Redesigning a minibinder against a Lentzea cupin

A tryptophan on one strand of the target, a cupin from Lentzea, offered both its ring and its backbone to the tail of a 79-residue minibinder. The binder's own sheet lay against neighboring loops. All structures and binding outcomes here were computed, and none was measured experimentally.

Target sequence: MRGDVVVSPAGEEIELVDVGQRVLYDDELVRVWEVSLEPGETHPWHLHHNPYVVLSIEGSQGRMDWLDGSEPRFISEHRGGWVHRPVSPVHRLTNIGTSRYRNRLVELKDLGEKLAAPLDITDSDVSVRTVADVELQLEGPHVLAALDAEDVRLHQGGPCSLAGEWFVVELRYLG

Starting binder, the first working design: GITFTEEELRALLEEARERGVNNFSVDGVIVWFFPLDDGRVILYAFDKDTDEVVALVFDEDGNLTKASSAKASGSDAAS

In silico complex, binder last:
């Protein structure tokens, strides 16, 4: 978690950072961050204590380093792509591609930081799709994140009108 | 995948608690833990090769009371 101190593979004490760079939306259910990395840039050591969904705005190639120094993991993301992860150990992410890496990172508070009891990591069920220039009738809570703007909101259900391209994230574990 | 027995994981938790260490690797599995305010501890184990996470809950006496697991999913999870 941010502010915690860990020992790097090189023996250095390192203070953990937040899972994202800037908060775009924060309420009792979710927190949504922007992460934006130019080629060669690194999002420093961080820990995911909440289940989360990465919504790719601009894709690139990433290298995930582990605190123990073991073999890195390589990831590839693309505009409109997404990944849902239950939790993750301490890692850092470097953009090793030639284009900007940019996403919206959705933290799921009900399945992490809000629990008095330990998280059941098998209950984090979401559905993700992209839409463009549509009117929808949604059932239950959804995170709506524009791909080409910093417009992020939690929609509790019912009609909505979306101009442009949007991620529509159904929080099935709530419904 | 993750192959530790309950007794082995409990022993690792006890050693980590005594040494103040809460993030380490055993045989390609990354282990970390969180003590809870009520004396319970959550231990996580992550296999970076399979993308599997296991969560284990120990009570204040060190008994395993809950276990669960999940993997990453999504269009970018396999790239």
């Amino acid at each position: 978690m941010r502010g915690d101190v860990v020992v790097s593979p090189a023996g250095e004490e390192i203070e953990l950072v937040d899972v994202g760079q800037r908060v775009l939306y924060d309420d009792e259910l979710v927190r949504v961050w922007e992460v934006s990395l130019e080629p060669g840039e690194t999002h420093p050591w961080h820990l995911h204590h909440n289940p989360y969904v990465v919504l790719s705005i601009e894709g690139s190639q990433g290298r995930m380093d582990w605190l123990d120094g073991s073999e890195p993991r390589f990831i590839s993301e693309h505009r409109g792509g997404w990944v849902h992860r239950p939790v993750s150990p301490v890692h850092r992410l470097t953009n090793i591609g030639t284009s900007r890496y940019r996403n919206r990172l959705v933290e799921l508070k009900d399945l992490g930081e809000k629990l008095a009891a330990p998280l059941d990591i098998t209950d984090s069920d979401v559905s993700v799709r992209t839409v463009a220039d549509v009117e929808l009738q949604l059932e239950g809570p959804h995170v709506l994140a524009a791909l080409d703007a910093e417009d992020v909101r939690l929609h509790q259900g019912g009609p909505c009108s979306l101009a442009g391209e949007w991620f529509v994230v159904e929080l099935r574990y709530l419904g | 995948g993750i192959t530790f027995t309950e007794e082995e994981l409990r022993a690792l938790l006890e050693e980590a608690r005594e040494r103040g260490v809460n993030n380490f690797s055993v045989d390609g599995v990354i282990v970390w833990f969180f003590p809870l305010d009520d004396g319970r501890v959550i231990l996580y184990a992550f296999d970076k090769d399979t993308d599997e996470v296991v969560a284990l809950v120990f009570d204040e006496d060190g008994n395993l009371t809950k276990a669960s697991s999940a993997k990453a999913s999504g269009s970018d999870a396999a790239s």

Design 1. The binder received two swaps, A to T at position 72 and S to N at position 75. A72 had rested on target R85, and S75 had hydrogen-bonded to the backbone of target W82. Predicted binding was essentially unchanged, so neither was kept. T72 added a hydrogen bond to R85, while N75 preserved the backbone pairing, which probably depended little on the side chain.

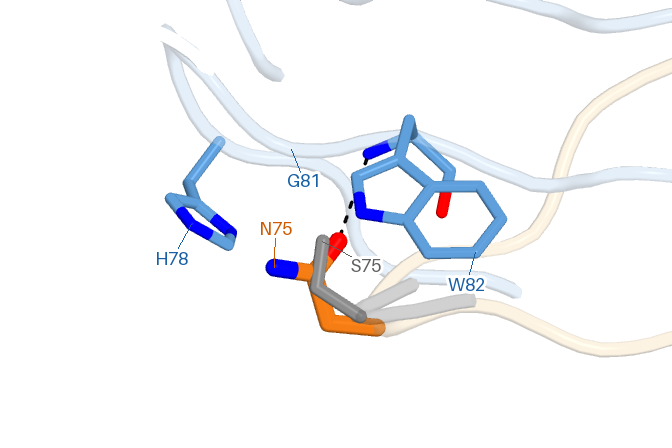
S to N at position 75, with the old side chain in gray, the new one in orange and target H78, G81 and W82 in blue. Here and below, any dashes link polar atoms that lie close in one sampled model; the text follows the consensus of the predictions, so the two can differ.

Design 2. The tail took S to M at position 73, D to H at position 76 and A to Y at position 77. S73 had paired with the backbone of target H84, D76 had bonded to target H78 and W82 beside the like-charged E77, and A77 had made little contact. Expected affinity stayed level, and the working design stood. M73 reached target D123 and Y77 met target V83. H76 removed the charge repulsion but lost hydrogen bonds, perhaps an even trade.

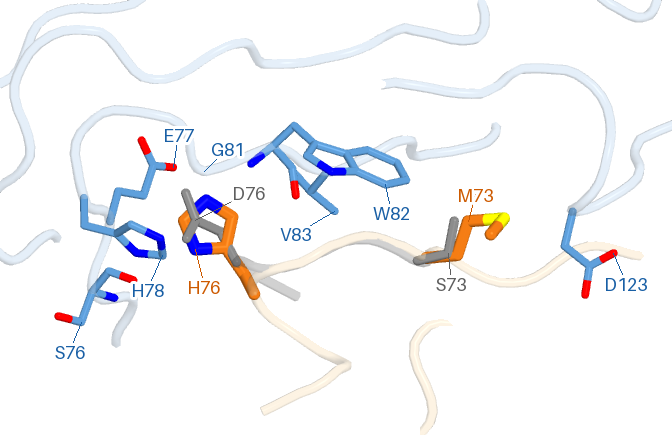
D to H at position 76 and S to M at position 73, near target E77, H78, W82, H84 and D123.

Design 3. Two strand residues changed: Y to H at position 44, which had touched target V87, and K to F at position 66, which had only grazed target P118 and D120. This was expected to be a comparable binder and was set aside. H44 still met V87, and F66 lay against target P118 and L119, though the added hydrophobic contact brought no evident benefit.

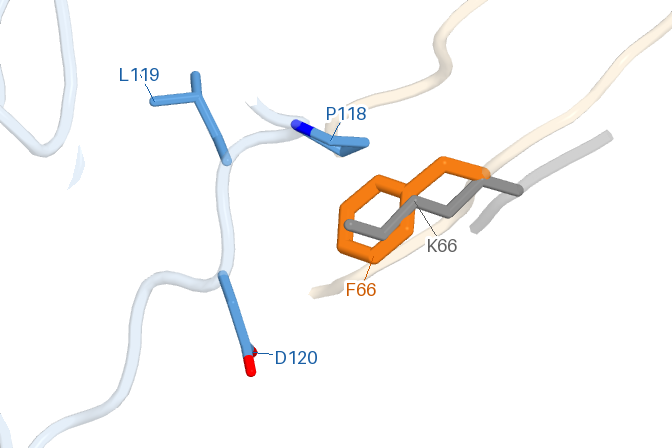
K to F at position 66, beside target P118, L119 and D120.

Design 4. The swaps were N to E at position 23, V to T at position 53 and A to D at position 77. Loop residue N23 had leaned on target L67, strand residue V53 on target P86 and I121, and A77 on almost nothing. Predicted binding was stronger, and all three entered the working design. E23 lay against target P89 and V90 and hydrogen-bonded to the V90 backbone. T53 kept the valine's contacts, and D77 only brushed target S76. The new loop anchor may have helped, but no swap was tested alone.

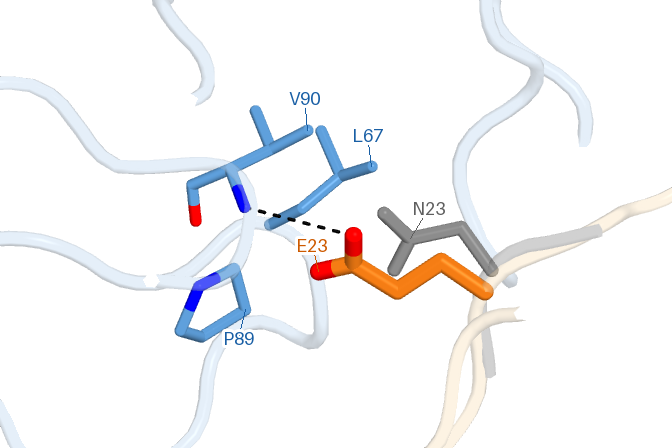
N to E at position 23, with target L67, P89 and V90.

Design 5. Next came Y to W at position 44, K to M at position 48 and K to D at position 66. Y44 had touched target V87 and L119; K48 had lain on target W66 and bonded to S70 and R73; binder K66 had formed a salt bridge with target D120. Predicted binding held steady, and the swaps were dropped. W44 met V87 and target I121, M48 stayed on W66, and D66 touched target P118. The lost polar bonds seemed dispensable in this combination.

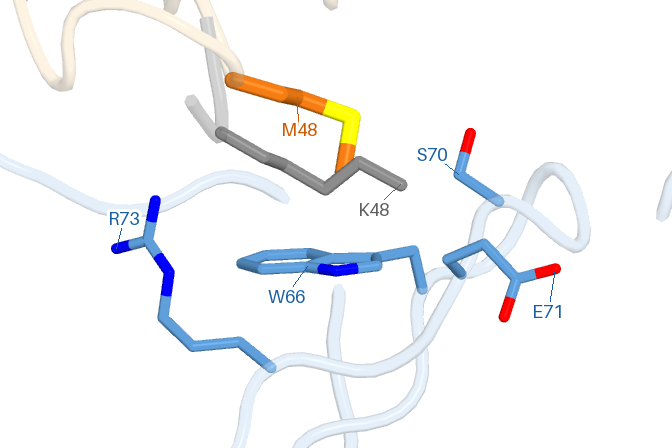
K to M at position 48, near target W66, S70, E71 and R73.

Design 6. This combined F to L at position 34, S to M at position 73 and G to A at position 74. F34 had contacted target L47, S73 had paired with target H84, and G74 had been nearly free. No real change in affinity was expected, and none was adopted. L34 met target H49, and A74 met target V83. M73 again preserved the H84 pairing, as suits a bond between backbones.

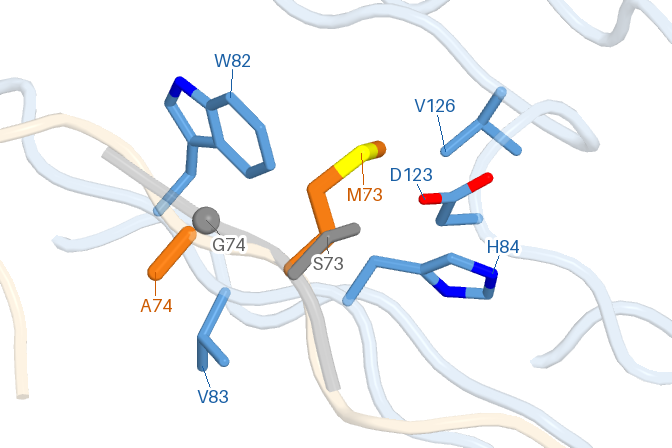
S to M at position 73 and G to A at position 74, along target W82, V83, H84 and D123.

Design 7. The swaps were E to Y at position 23, the contact with target P89 and V90, and F to L at position 46, a strand residue resting on target W66 and P89. Predicted binding matched the working design, which remained in place. Y23 kept the V90 hydrogen bond and spread onto target P9 and L67. L46 retained both partners, suggesting that a sizable aliphatic group could replace the ring.

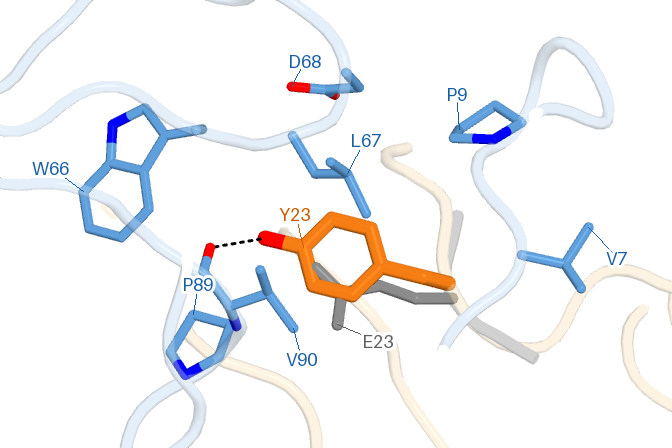
E to Y at position 23, among target P9, L67, P89 and V90.

Design 8. F to Y at position 46, over target W66 and P89, came with S to R at position 75, which had paired with target W82. The pair was expected to leave affinity much as it was and went no further. Y46 covered the same residues, and R75 kept the pairing while bonding to the backbone of target G80. Both positions apparently had room for more bulk.

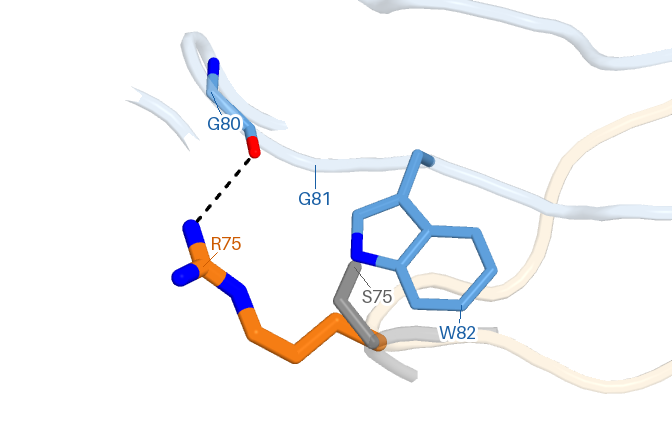
S to R at position 75, beside target G80, G81 and W82.

Design 9. Two alanines changed: A to P at position 70, on a strand against target P86 and I121, and A to Q at position 72, against target R85. Predicted binding was weaker, and both were discarded. Neither new residue held a steady contact, the binder shifted, and its T53 and S68 lost their hold on I121. Proline lacks the backbone NH used in strand pairing and may have distorted this region, although glutamine could also have contributed.

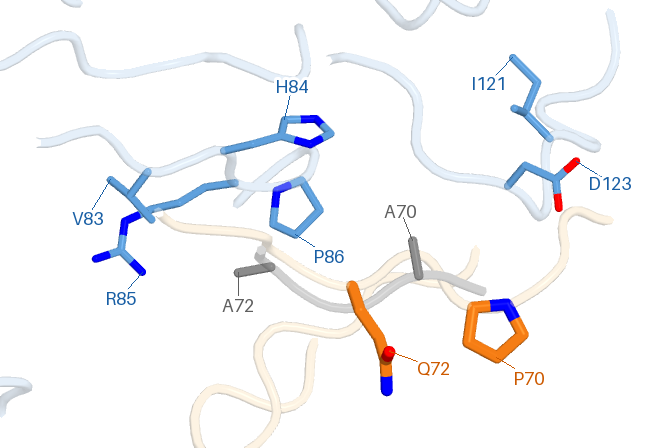
A to Q at position 72 and A to P at position 70, near target R85, P86 and I121.

Design 10. F to D at position 46 was joined by A to H at position 72. The old residues had touched target W66 and P89, and target R85, respectively. This was expected to be a much weaker binder and was rejected. Its placement was too uncertain to assign contacts. A charge against the tryptophan and proline rings was a plausible cause, but the histidine's share remained unknown.

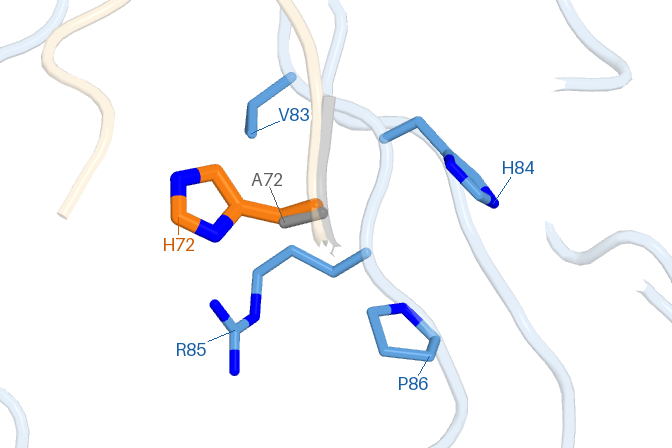
A to H at position 72, with target V83, H84, R85 and P86.

Design 11. F to Y at position 46, on target W66 and P89, returned with S to A at position 79, which had hydrogen-bonded to target Y101. Predicted binding barely moved, so the working design stayed. Y46 again kept its partners. The backbone of A79 bonded to target Y52 and R85, possibly compensating for the lost hydroxyl.

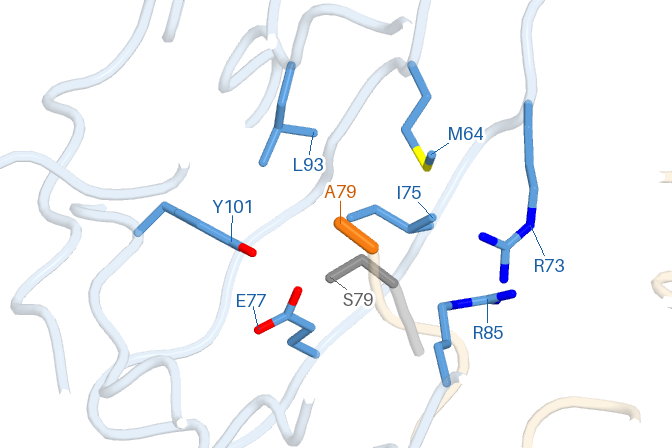
S to A at position 79, near target M64, R85 and Y101.

Design 12. The swaps were A to G at position 55, which had touched target I121, and A to I at position 78, which had met target E77, V83 and R85. Expected affinity was similar, and neither was retained. G55 nearly lost I121, and I78 held only V83, so the missing contacts probably mattered little.

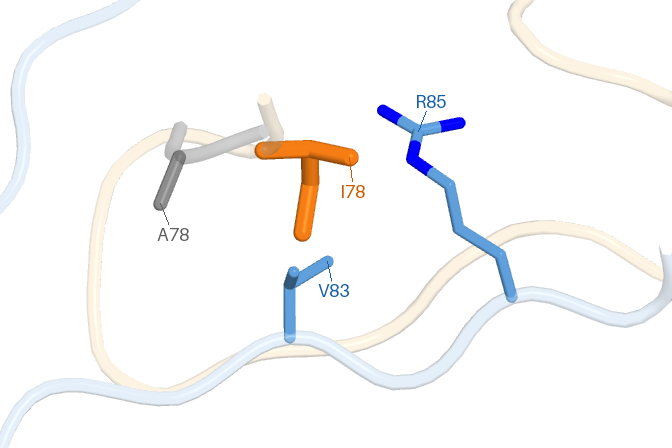
A to I at position 78 near target V83 and R85, with the old binder overlaid on the new pose.

Design 13. S to N at position 68 accompanied S to V at position 79. Strand residue S68 had bonded to the backbone of target I121, and S79 to target Y101. The result was predicted to bind about equally well and was not kept. N68 found substitute hydrogen bonds with target L119 and D120. V79 made almost no contact, suggesting that the last side chain was not essential.

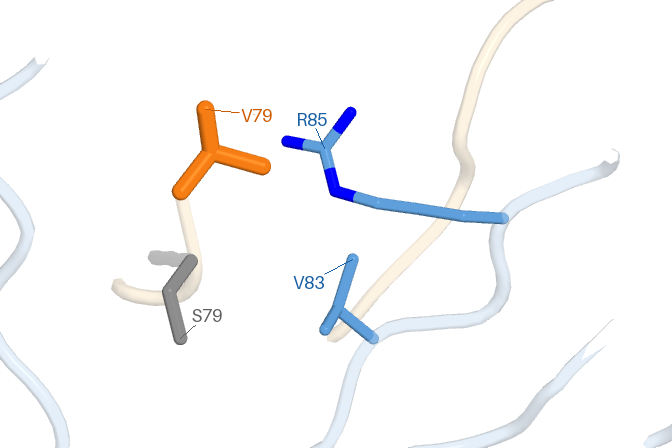
S to V at position 79 near target V83 and R85, with the old binder overlaid on the new pose.

Design 14. This carried F to V at position 46, K to G at position 48 and G to K at position 74. F46 and K48 had both covered target W66, while G74 had hardly touched anything. The swaps were expected to reduce affinity sharply and were abandoned. V46 reached only target P89, G48 made little contact, K74 met target V83, and the binder shifted. Uncovering W66 was a likely cause, since L46, Y46 and M48 had all maintained that contact, though no swap was isolated.

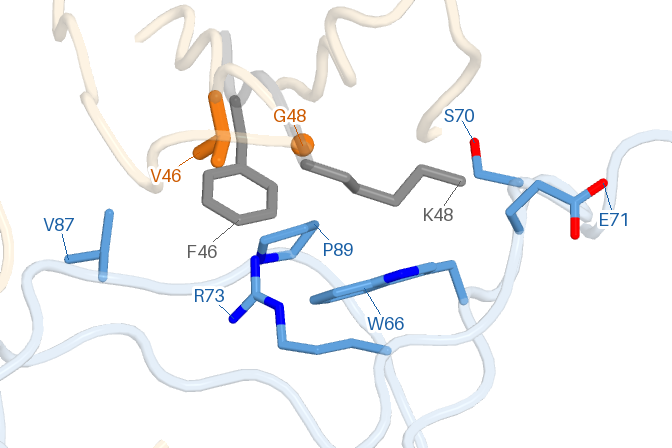
K to G at position 48 and F to V at position 46, facing target W66, S70, R73 and P89.

Design 15. The swaps were K to E at position 48, D to E at position 51 and S to A at position 68. K48 had lain on target W66, D51 had formed salt bridges with target R73 and R85, and S68 had bonded to target I121. Predicted binding was weaker, leaving the working design unchanged. E51 kept both bridges, but E48 left W66 and sat near the like-charged target D68. A68 touched target L119 without a hydrogen bond. Repulsion, lost contacts or both may have been responsible.

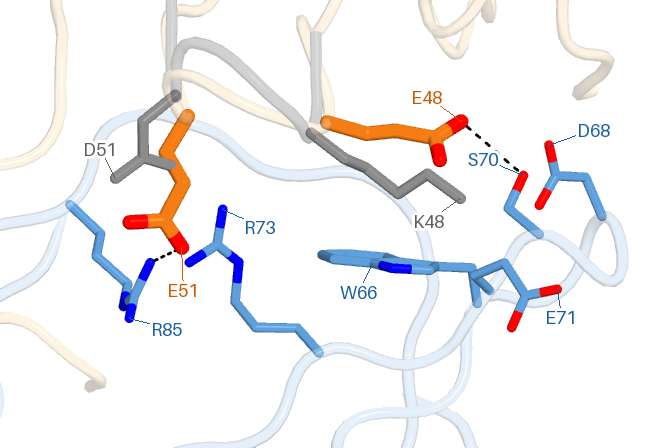
K to E at position 48 and D to E at position 51, near target W66, D68, R73 and R85.

Design 16. E to P at position 23 came with D to T at position 76. E23 had held target P89 and V90, and D76 had bonded to target H78. These swaps were expected to enhance affinity, and both were kept. P23 lay against target L67, D68 and V90, and neighboring binder N22 bonded to the backbone of target V7. T76 kept H78, bonded to target S76 and paired with target W82. Proline may have stiffened the loop, and threonine suits an extended backbone while placing no charge near target E77. Their contributions could not be separated.

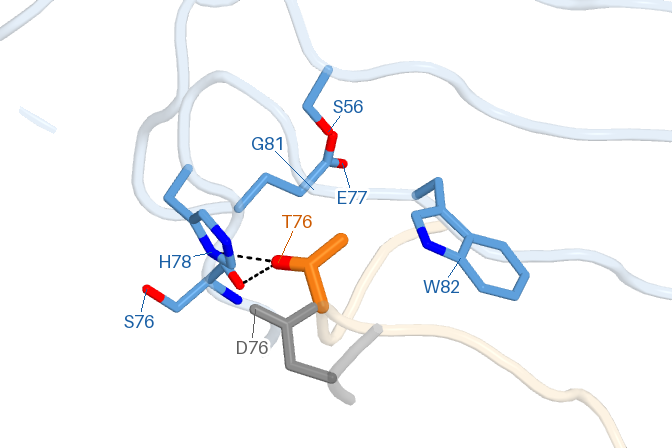
D to T at position 76, beside target S76, E77, H78, G81 and W82.

Design 16 was the best overall, with a confidently modelled interface and far stronger predicted binding than the start. It carried P23, T53, T76 and D77, the last now forming a salt bridge with target R73.

Final binder: GITFTEEELRALLEEARERGVNPFSVDGVIVWFFPLDDGRVILYAFDKDTDETVALVFDEDGNLTKASSAKASGSTDAS

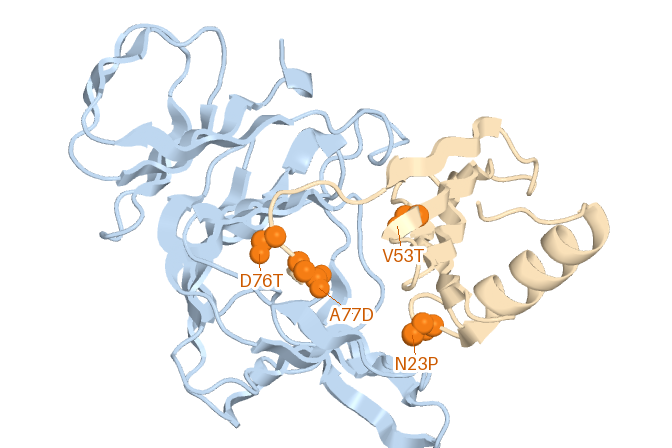
The final complex, with the target in pale blue, the binder in pale orange and side chains that differ from the start as orange spheres.

The predictions favored hydrophobic cover for target W66 and the V87 to P89 loop, supplied by binder I30, W32, Y44 and F46. Position 46 accepted F, Y or L, and position 48 accepted the long chains of K or M. An acid at 51 complemented target R73 and R85, while small residues at 53 and 70 fitted against target P86 and I121. The tail paired with target W82 and H84 through its backbone and tolerated varied side chains at 73 and 75. Proline at 23 with threonine at 76 was the preferred combination.

The predictions argued against combinations that put a short or acidic residue at 46 or 48, proline at 70, or Q or H at 72. Extra contacts alone often brought no predicted gain.